Q: The target is mannose-6-phosphate isomerase from Methanopyri, possibly a single domain of it: MTVSAEGERGPCGRVRELYSNDKVSVAEVSVRGEGEEHYHRRTFEVYYVIDGRGKVVLNGRPVDVGPGDVVAIEPGTRHKVIGNLRMLVVCIPPFDPEDVYRV

The starting minibinder is: DERAKEEAFRAIAEARTSQEYLRAAARFLRAFMEVLSPYGRIFERVAEGLEEVAKYPGPEMFLVYKRKQ

A model of the two together, with the target as the first chain:
Amino acid sequence: MTVSAEGERGPCGRVRELYSNDKVSVAEVSVRGEGEEHYHRRTFEVYYVIDGRGKVVLNGRPVDVGPGDVVAIEPGTRHKVIGNLRMLVVCIPPFDPEDVYRV
Amino acid sequence: DERAKEEAFRAIAEARTSQEYLRAAARFLRAFMEVLSPYGRIFERVAEGLEEVAKYPGPEMFLVYKRKQ
Repeated sequence: MTVSAEGERGPCGRVRELYSNDKVSVAEVSVRGEGEEHYHRRTFEVYYVIDGRGKVVLNGRPVDVGPGDVVAIEPGTRHKVIGNLRMLVVCIPPFDPEDVYRV
Repeated sequence: DERAKEEAFRAIAEARTSQEYLRAAARFLRAFMEVLSPYGRIFERVAEGLEEVAKYPGPEMFLVYKRKQ
């Protein structure tokens, strides 16, 4: 997931934060290509696919995703995103670049 | 409105399981739809997806809801 690892533009996509407070964050994320595999120790993430097609790899298991699909990711789950996707990402607690552990 | 926002934040603070987090996230999105109005219909659809995923707990550390066509 490029959102949690970088929180900024890169070869894996763009992040636009829509809302954040001390309890939750919501961002629009555009992914193109293959993001870096990582996990969080504290953050629960929810992905909603707005547009595009791709895969979310979850603990090594690839799952195809497309518009309208929802993926909920518990802390500790290794994950990455592959494809051309525009997604809404909800983080509870808010996205924290220090809570990103690359695999 | 204010009560719904407070309930959403309480649900987030109290959540421990994935199902509880999914329901808390759905409450948050529904309570804040107007604040996030350019994305309101998307947030409603996300909340519906989260609520649906929360009905079917699995043994895995992640859950996937495939929207039916």

A: All structures and binding outcomes here are computed, not measured.

Q: If the binder goes from G to M at position 58, does binding suffer?

A: No, predicted binding improves, and this mutant becomes the template, the design that further edits build on. The loop glycine has no steady target contact, whereas methionine reaches the target's A72 and E74. Its long nonpolar side chain probably buries extra surface.

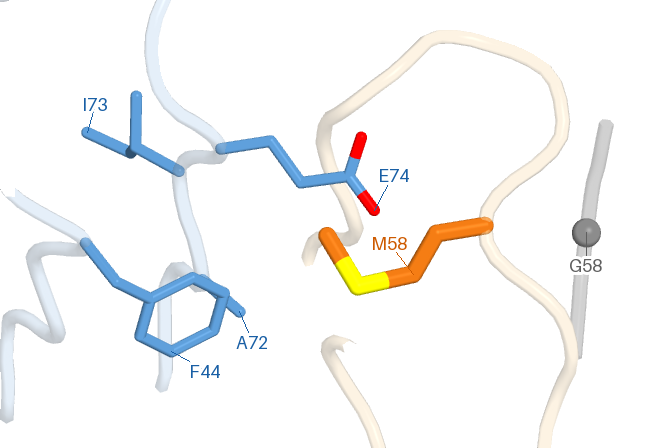
G to M at position 58, with the old residue gray, the new one orange, and target F44, A72, I73 and E74 blue. The close-ups each come from a single predicted structure, whose polar contacts are dashed; the text goes by what most predictions agree on, which may be fewer bonds.

Q: Is a mutant with F to T at position 9, F to E at 28 and F to Y at 62 worth synthesizing for tighter binding?

A: No, it is predicted to bind worse. In the template, F9 lies against target N21 and K23, F28 against target Y19, V24 and V26, and F62 against target L58, R61 and T77. The mutant cannot be placed reliably, but a charge in the nonpolar patch at binder position 28 is a plausible culprit.

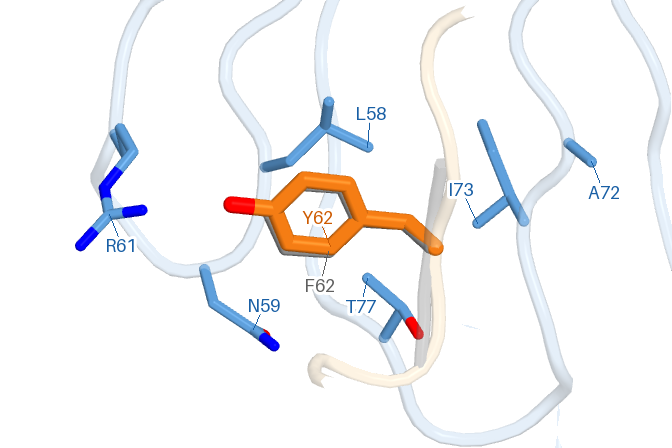
F to Y at position 62, near target L58, R61 and T77.

Q: Would S to Q at position 18 be a step backward?

A: Yes, modelled binding worsens. Both residues touch target F44 and E74 from helix 2, but only serine hydrogen-bonds to E74. Binder M58 also loses target A72 and E74, suggesting that the longer glutamine disturbs this corner.

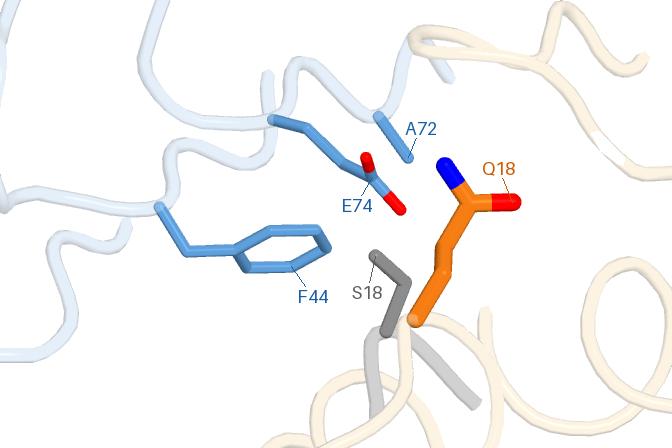
S to Q at position 18, with target F44, A72 and E74.

Q: Is a mutant with L to Y at position 22, F to W at 28 and Y to W at 39 predicted to bind more strongly?

A: No, it is predicted to bind more weakly, and its placement is uncertain. The template's L22 and F28 meet largely nonpolar surfaces, while its Y39 hydrogen-bonds to target E28. All three replacements are larger, so crowding is possible, though no single edit can be blamed.

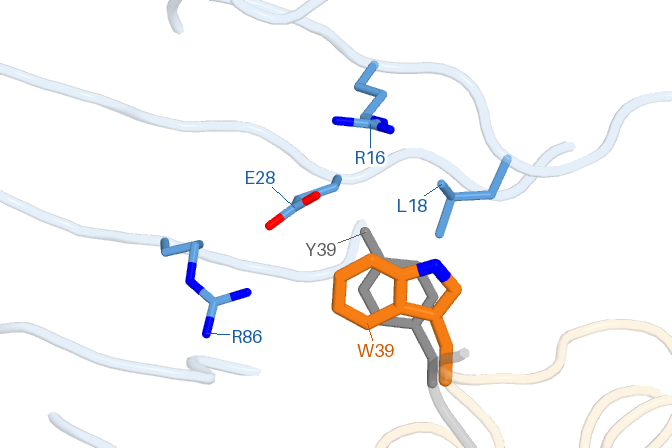
Y to W at position 39, overlaid on the template's pose beside target R16, L18, E28 and R86.

Q: What are F to Q at position 9, S to R at 18 and Y to H at 65 likely to do to binding?

A: The prediction is a large loss, with no dependable pose. Arginine may disrupt the serine's hydrogen bond to target E74, and glutamine removes a ring from target N21 and K23. Binder Y65 bonds to target V70 through its backbone, which histidine could in principle preserve.

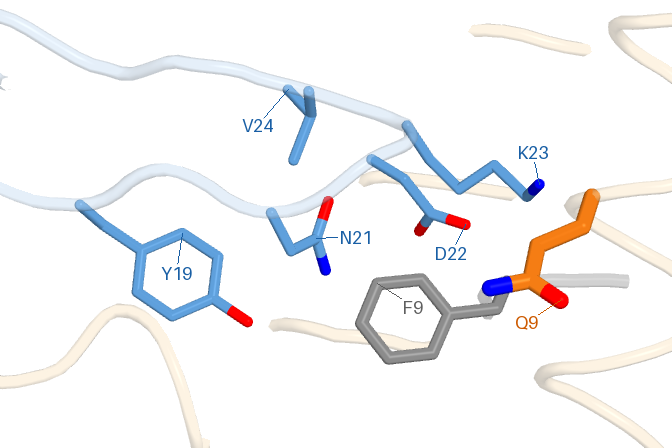
F to Q at position 9, near target Y19, N21 and K23.

Q: With A to R at position 25, M to N at 61 and Q to R at 69, would binding suffer?

A: Yes, predicted binding suffers badly, and no clear pose emerges. Binder A25 grazes target V90 and I92, a nonpolar spot that probably suits arginine poorly. Binder M61 hydrogen-bonds through its backbone and Q69 has no steady contact, but their edits may also contribute.

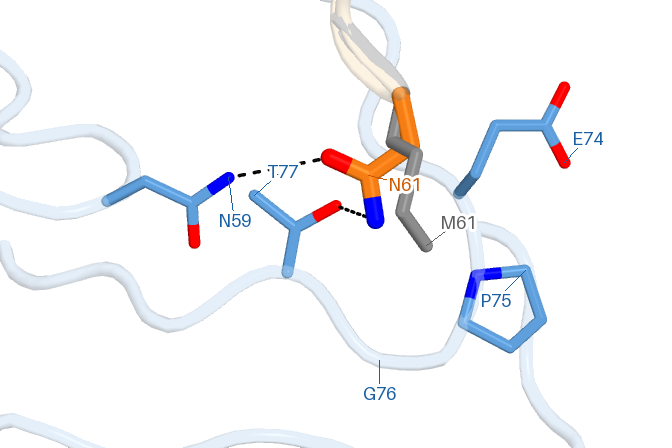
M to N at position 61, near target E74, G76 and T77.

Q: Is F to L at position 43 worth synthesizing?

A: Likely yes: predicted binding improves, and the edit joins the template. The helix 3 phenylalanine rests on target L18 and L88, while leucine only brushes L88. However, binder L29 now reaches target V90, and binder L50 reaches target V70, so the smaller residue may let the helices settle better.

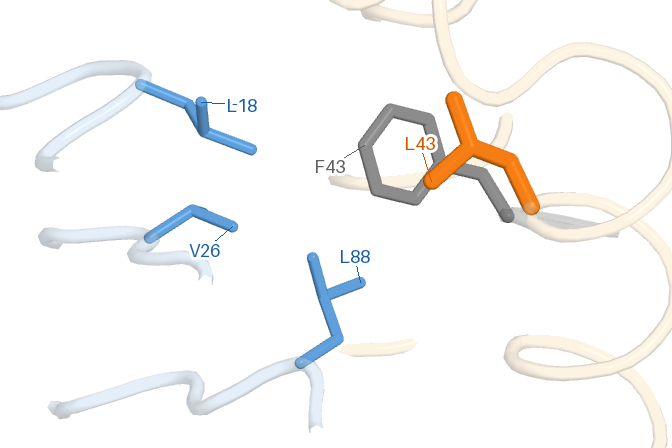
F to L at position 43, with target L18, V26 and L88.

Q: Would L to F at position 29 be a step backward?

A: Yes, computed binding worsens. The ring keeps target V90 and adds V26, but binder I42, V46 and L50 each lose a contact. Extra bulk on helix 2 may prop helix 3 away.

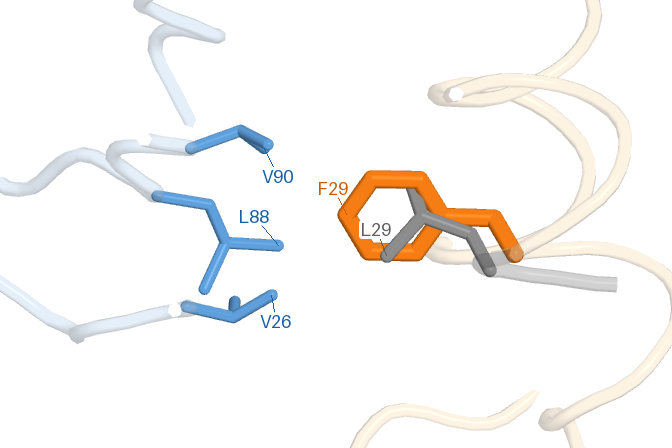
L to F at position 29, with target V26, L88 and V90.

Q: Is F to L at position 9 predicted to strengthen binding?

A: No, the prediction is comparable, so the template stays. Leucine on helix 1 keeps target K23 but loses N21, suggesting that the ring is dispensable.

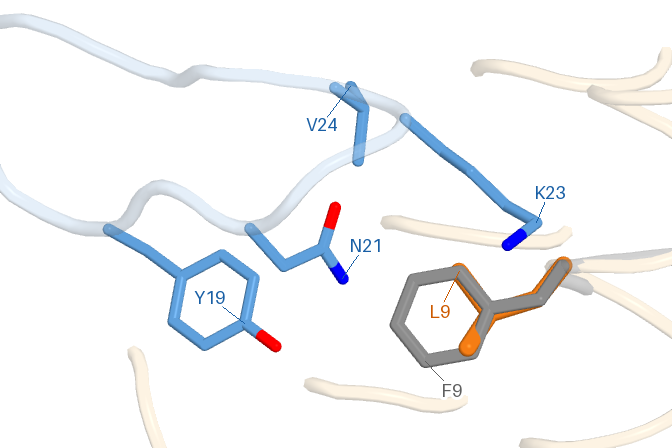
F to L at position 9, beside target N21 and K23.

Q: What are L to Y at position 22, L to I at 29 and V to P at 35 likely to do?

A: They are expected to diminish binding greatly, and the pose is unresolved. In the template, these helix 2 positions cover target F44, V46, A72, V90 and Y19. Proline may distort the helix, and tyrosine may crowd its site.

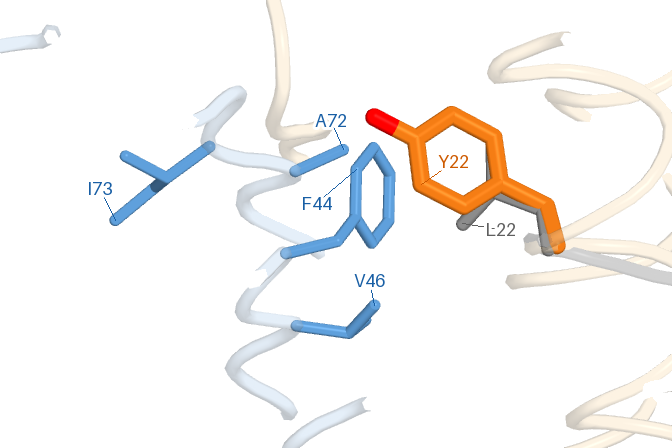
L to Y at position 22, overlaid on the template's pose near target F44, V46 and A72.

Q: With A to M at position 25, would binding suffer?

A: No, predicted binding holds steady, and the edit is not kept. Methionine spreads over target F44, V46, V90, C91 and I92, far beyond alanine's reach. Binder L22, V46 and L50 lose contacts, however, perhaps cancelling the gain.

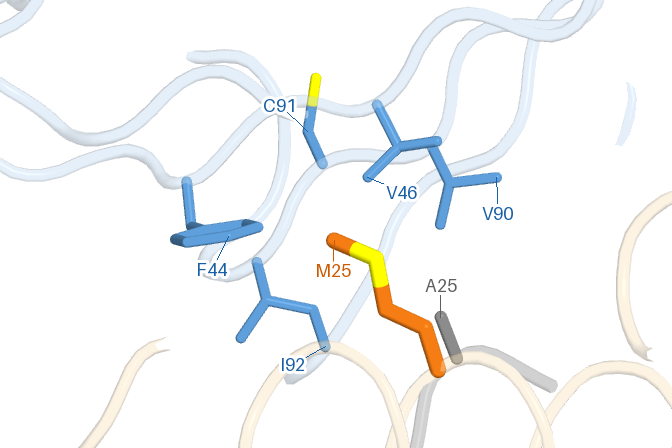
A to M at position 25, among target F44, V46, V90, C91 and I92.

Q: Is a mutant with F to L at position 9, V to E at 35 and M to G at 61 worth making?

A: Likely yes: it is predicted to bind better and becomes the template. Leucine retains target K23, glutamate retains target Y19, and glycine keeps the backbone hydrogen bonds to target E74 and T77. Binder E60 gains a backbone hydrogen bond to target N59, perhaps helped by glycine's flexibility, though the credit belongs to the combination.

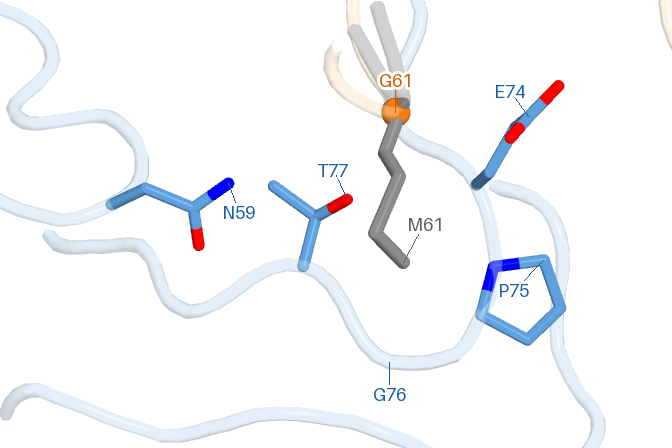
M to G at position 61, near target N59, E74 and T77.

Q: Would S to D at position 18, E to Y at 35 and L to D at 50 be a step backward?

A: Yes, a large one in predicted binding, with no trustworthy pose. One aspartate could repel target E74, while the other replaces nonpolar packing against target V46 with a charge. The effect of tyrosine beside target Y19 cannot be separated out.

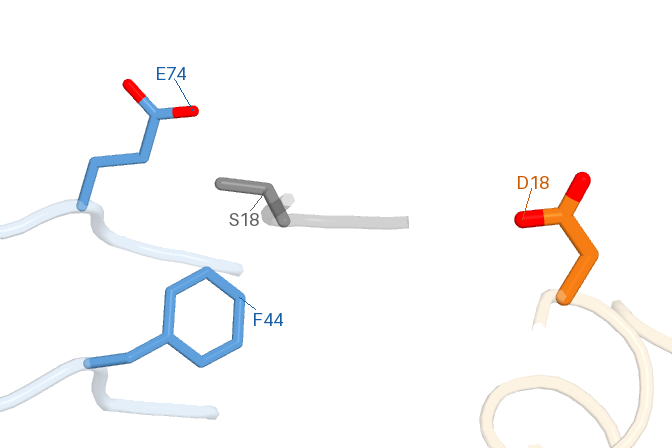
S to D at position 18, overlaid on the template's pose beside target F44 and E74.

Q: Are S to P at position 18, Y to R at 39 and M to P at 58 predicted to strengthen binding?

A: No, modelled binding is far weaker. Binder P18 lacks the hydrogen bond to target E74, and binder P58 gives up most of methionine's packing. Arginine forms a salt bridge with target E28 but sits near the target's positive R16 and R86, where repulsion is likely.

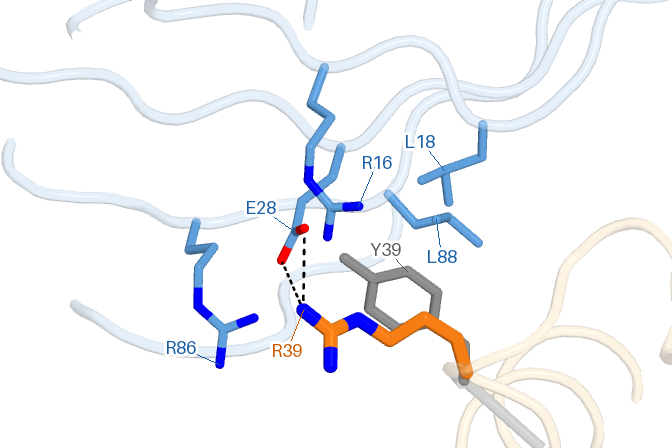
Y to R at position 39, among target R16, E28 and R86.

Q: What are L to M at position 9, L to Q at 29 and F to Y at 32 likely to do?

A: They are expected to diminish binding. Methionine still meets target K23 and tyrosine target Y19, so the contacts explain little. Polar glutamine may be a poor neighbor for target V90.

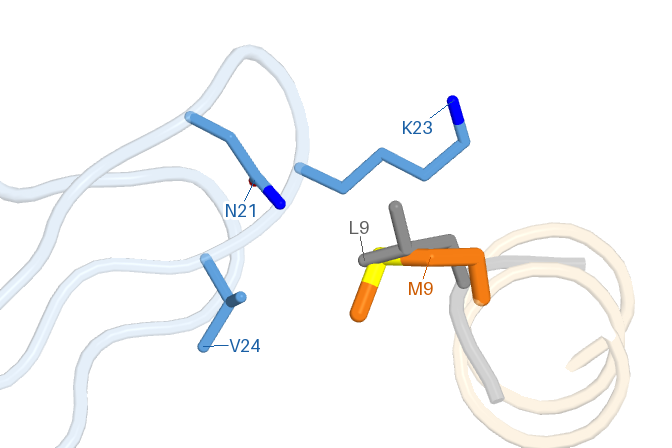
L to M at position 9, with target N21, K23 and V24.

Q: With F to Y at position 62 alone, would binding suffer?

A: No, computed binding holds steady, and the template is unchanged. Either ring on the binder's strand lies against target L58 and T77, so the hydroxyl seems to add little.

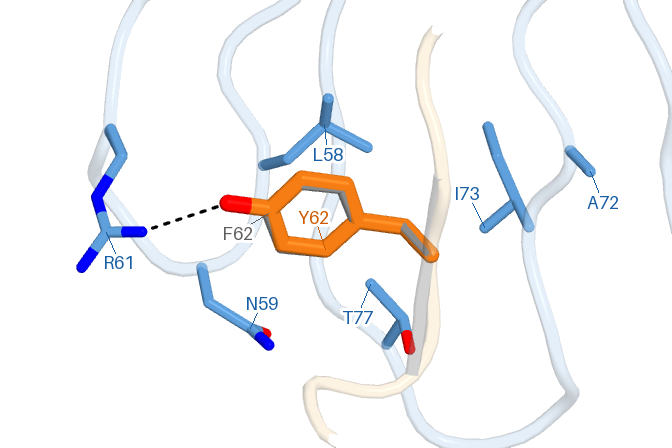
F to Y at position 62, beside target L58 and T77.

Q: Is Y to T at position 21 worth synthesizing?

A: Likely yes: predicted binding improves, and the edit is carried forward. Both residues touch target F44 and I92 from helix 2, so the contacts leave the gain unexplained.

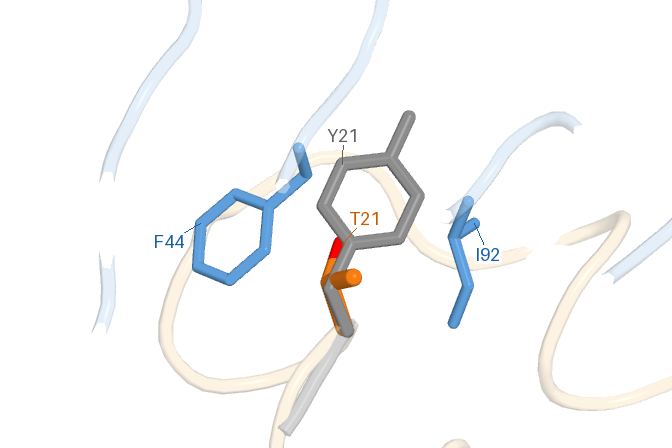
Y to T at position 21, with target F44 and I92.

Q: Would F to L at position 32, V to L at 53 and F to Y at 62 be a step backward?

A: No, they are a predicted step forward, and all are kept. Binder L32 retains target Y19, binder L53 only skims target V70 and A72, and binder Y62 keeps target L58 but loses T77. Elsewhere some contacts disappear, while binder L29 and I42 pick up target V90 and I50 respectively. Since the edit at 62 is neutral alone on an earlier template, the other edits or the combination probably matter.

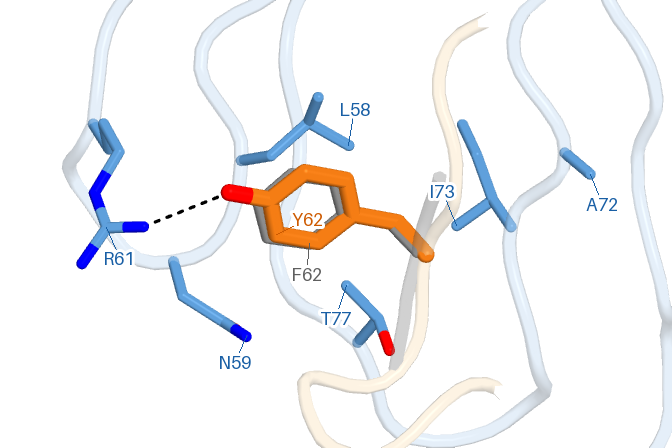
F to Y at position 62, with target L58, R61 and T77.

Q: Which design comes out best overall?

A: This latest template, predicted to bind far better than the start, carries L9, T21, L32, E35, L43, L53, M58, G61 and Y62: DERAKEEALRAIAEARTSQETLRAAARFLRALMEELSPYGRILERVAEGLEELAKYPMPEGYLVYKRKQ

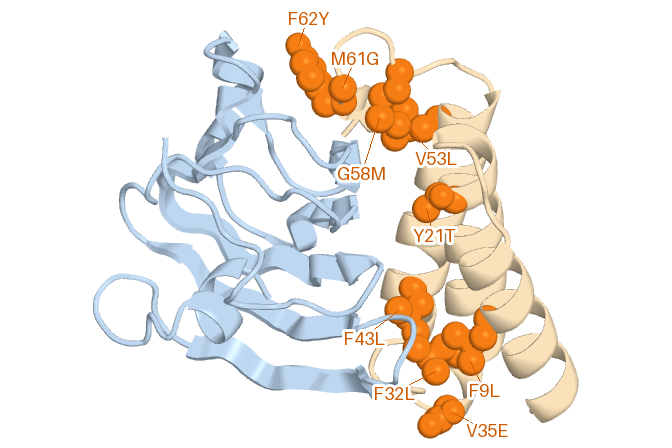
The final complex, with the target pale blue, the binder pale orange, and side chains that differ from the start as orange spheres.

Q: What does this target want from a binder?

A: The predictions favor a backbone that pairs with target E74, A72 and V70 through binder positions 61, 63 and 65. Salt bridges flank it, from binder E60 to target R61 and from binder K66 to target D69.

Around target F44 and E74, they favor a small hydrogen-bonding serine at binder position 18, threonine at 21, leucine at 22 and a long methionine at 58. Nonpolar side chains at binder positions 28 and 32 cover target Y19, and a neutral tyrosine at 39 bonds to target E28. Binder I42, V46 and L50 add nonpolar packing, and leucine is preferred over phenylalanine at 29 and 43.

The predictions discourage bulk that costs neighboring contacts. More tentatively, because these edits come in groups, they disfavor charges on nonpolar patches, like charges near target E74 or R16 and R86, and prolines at the interface.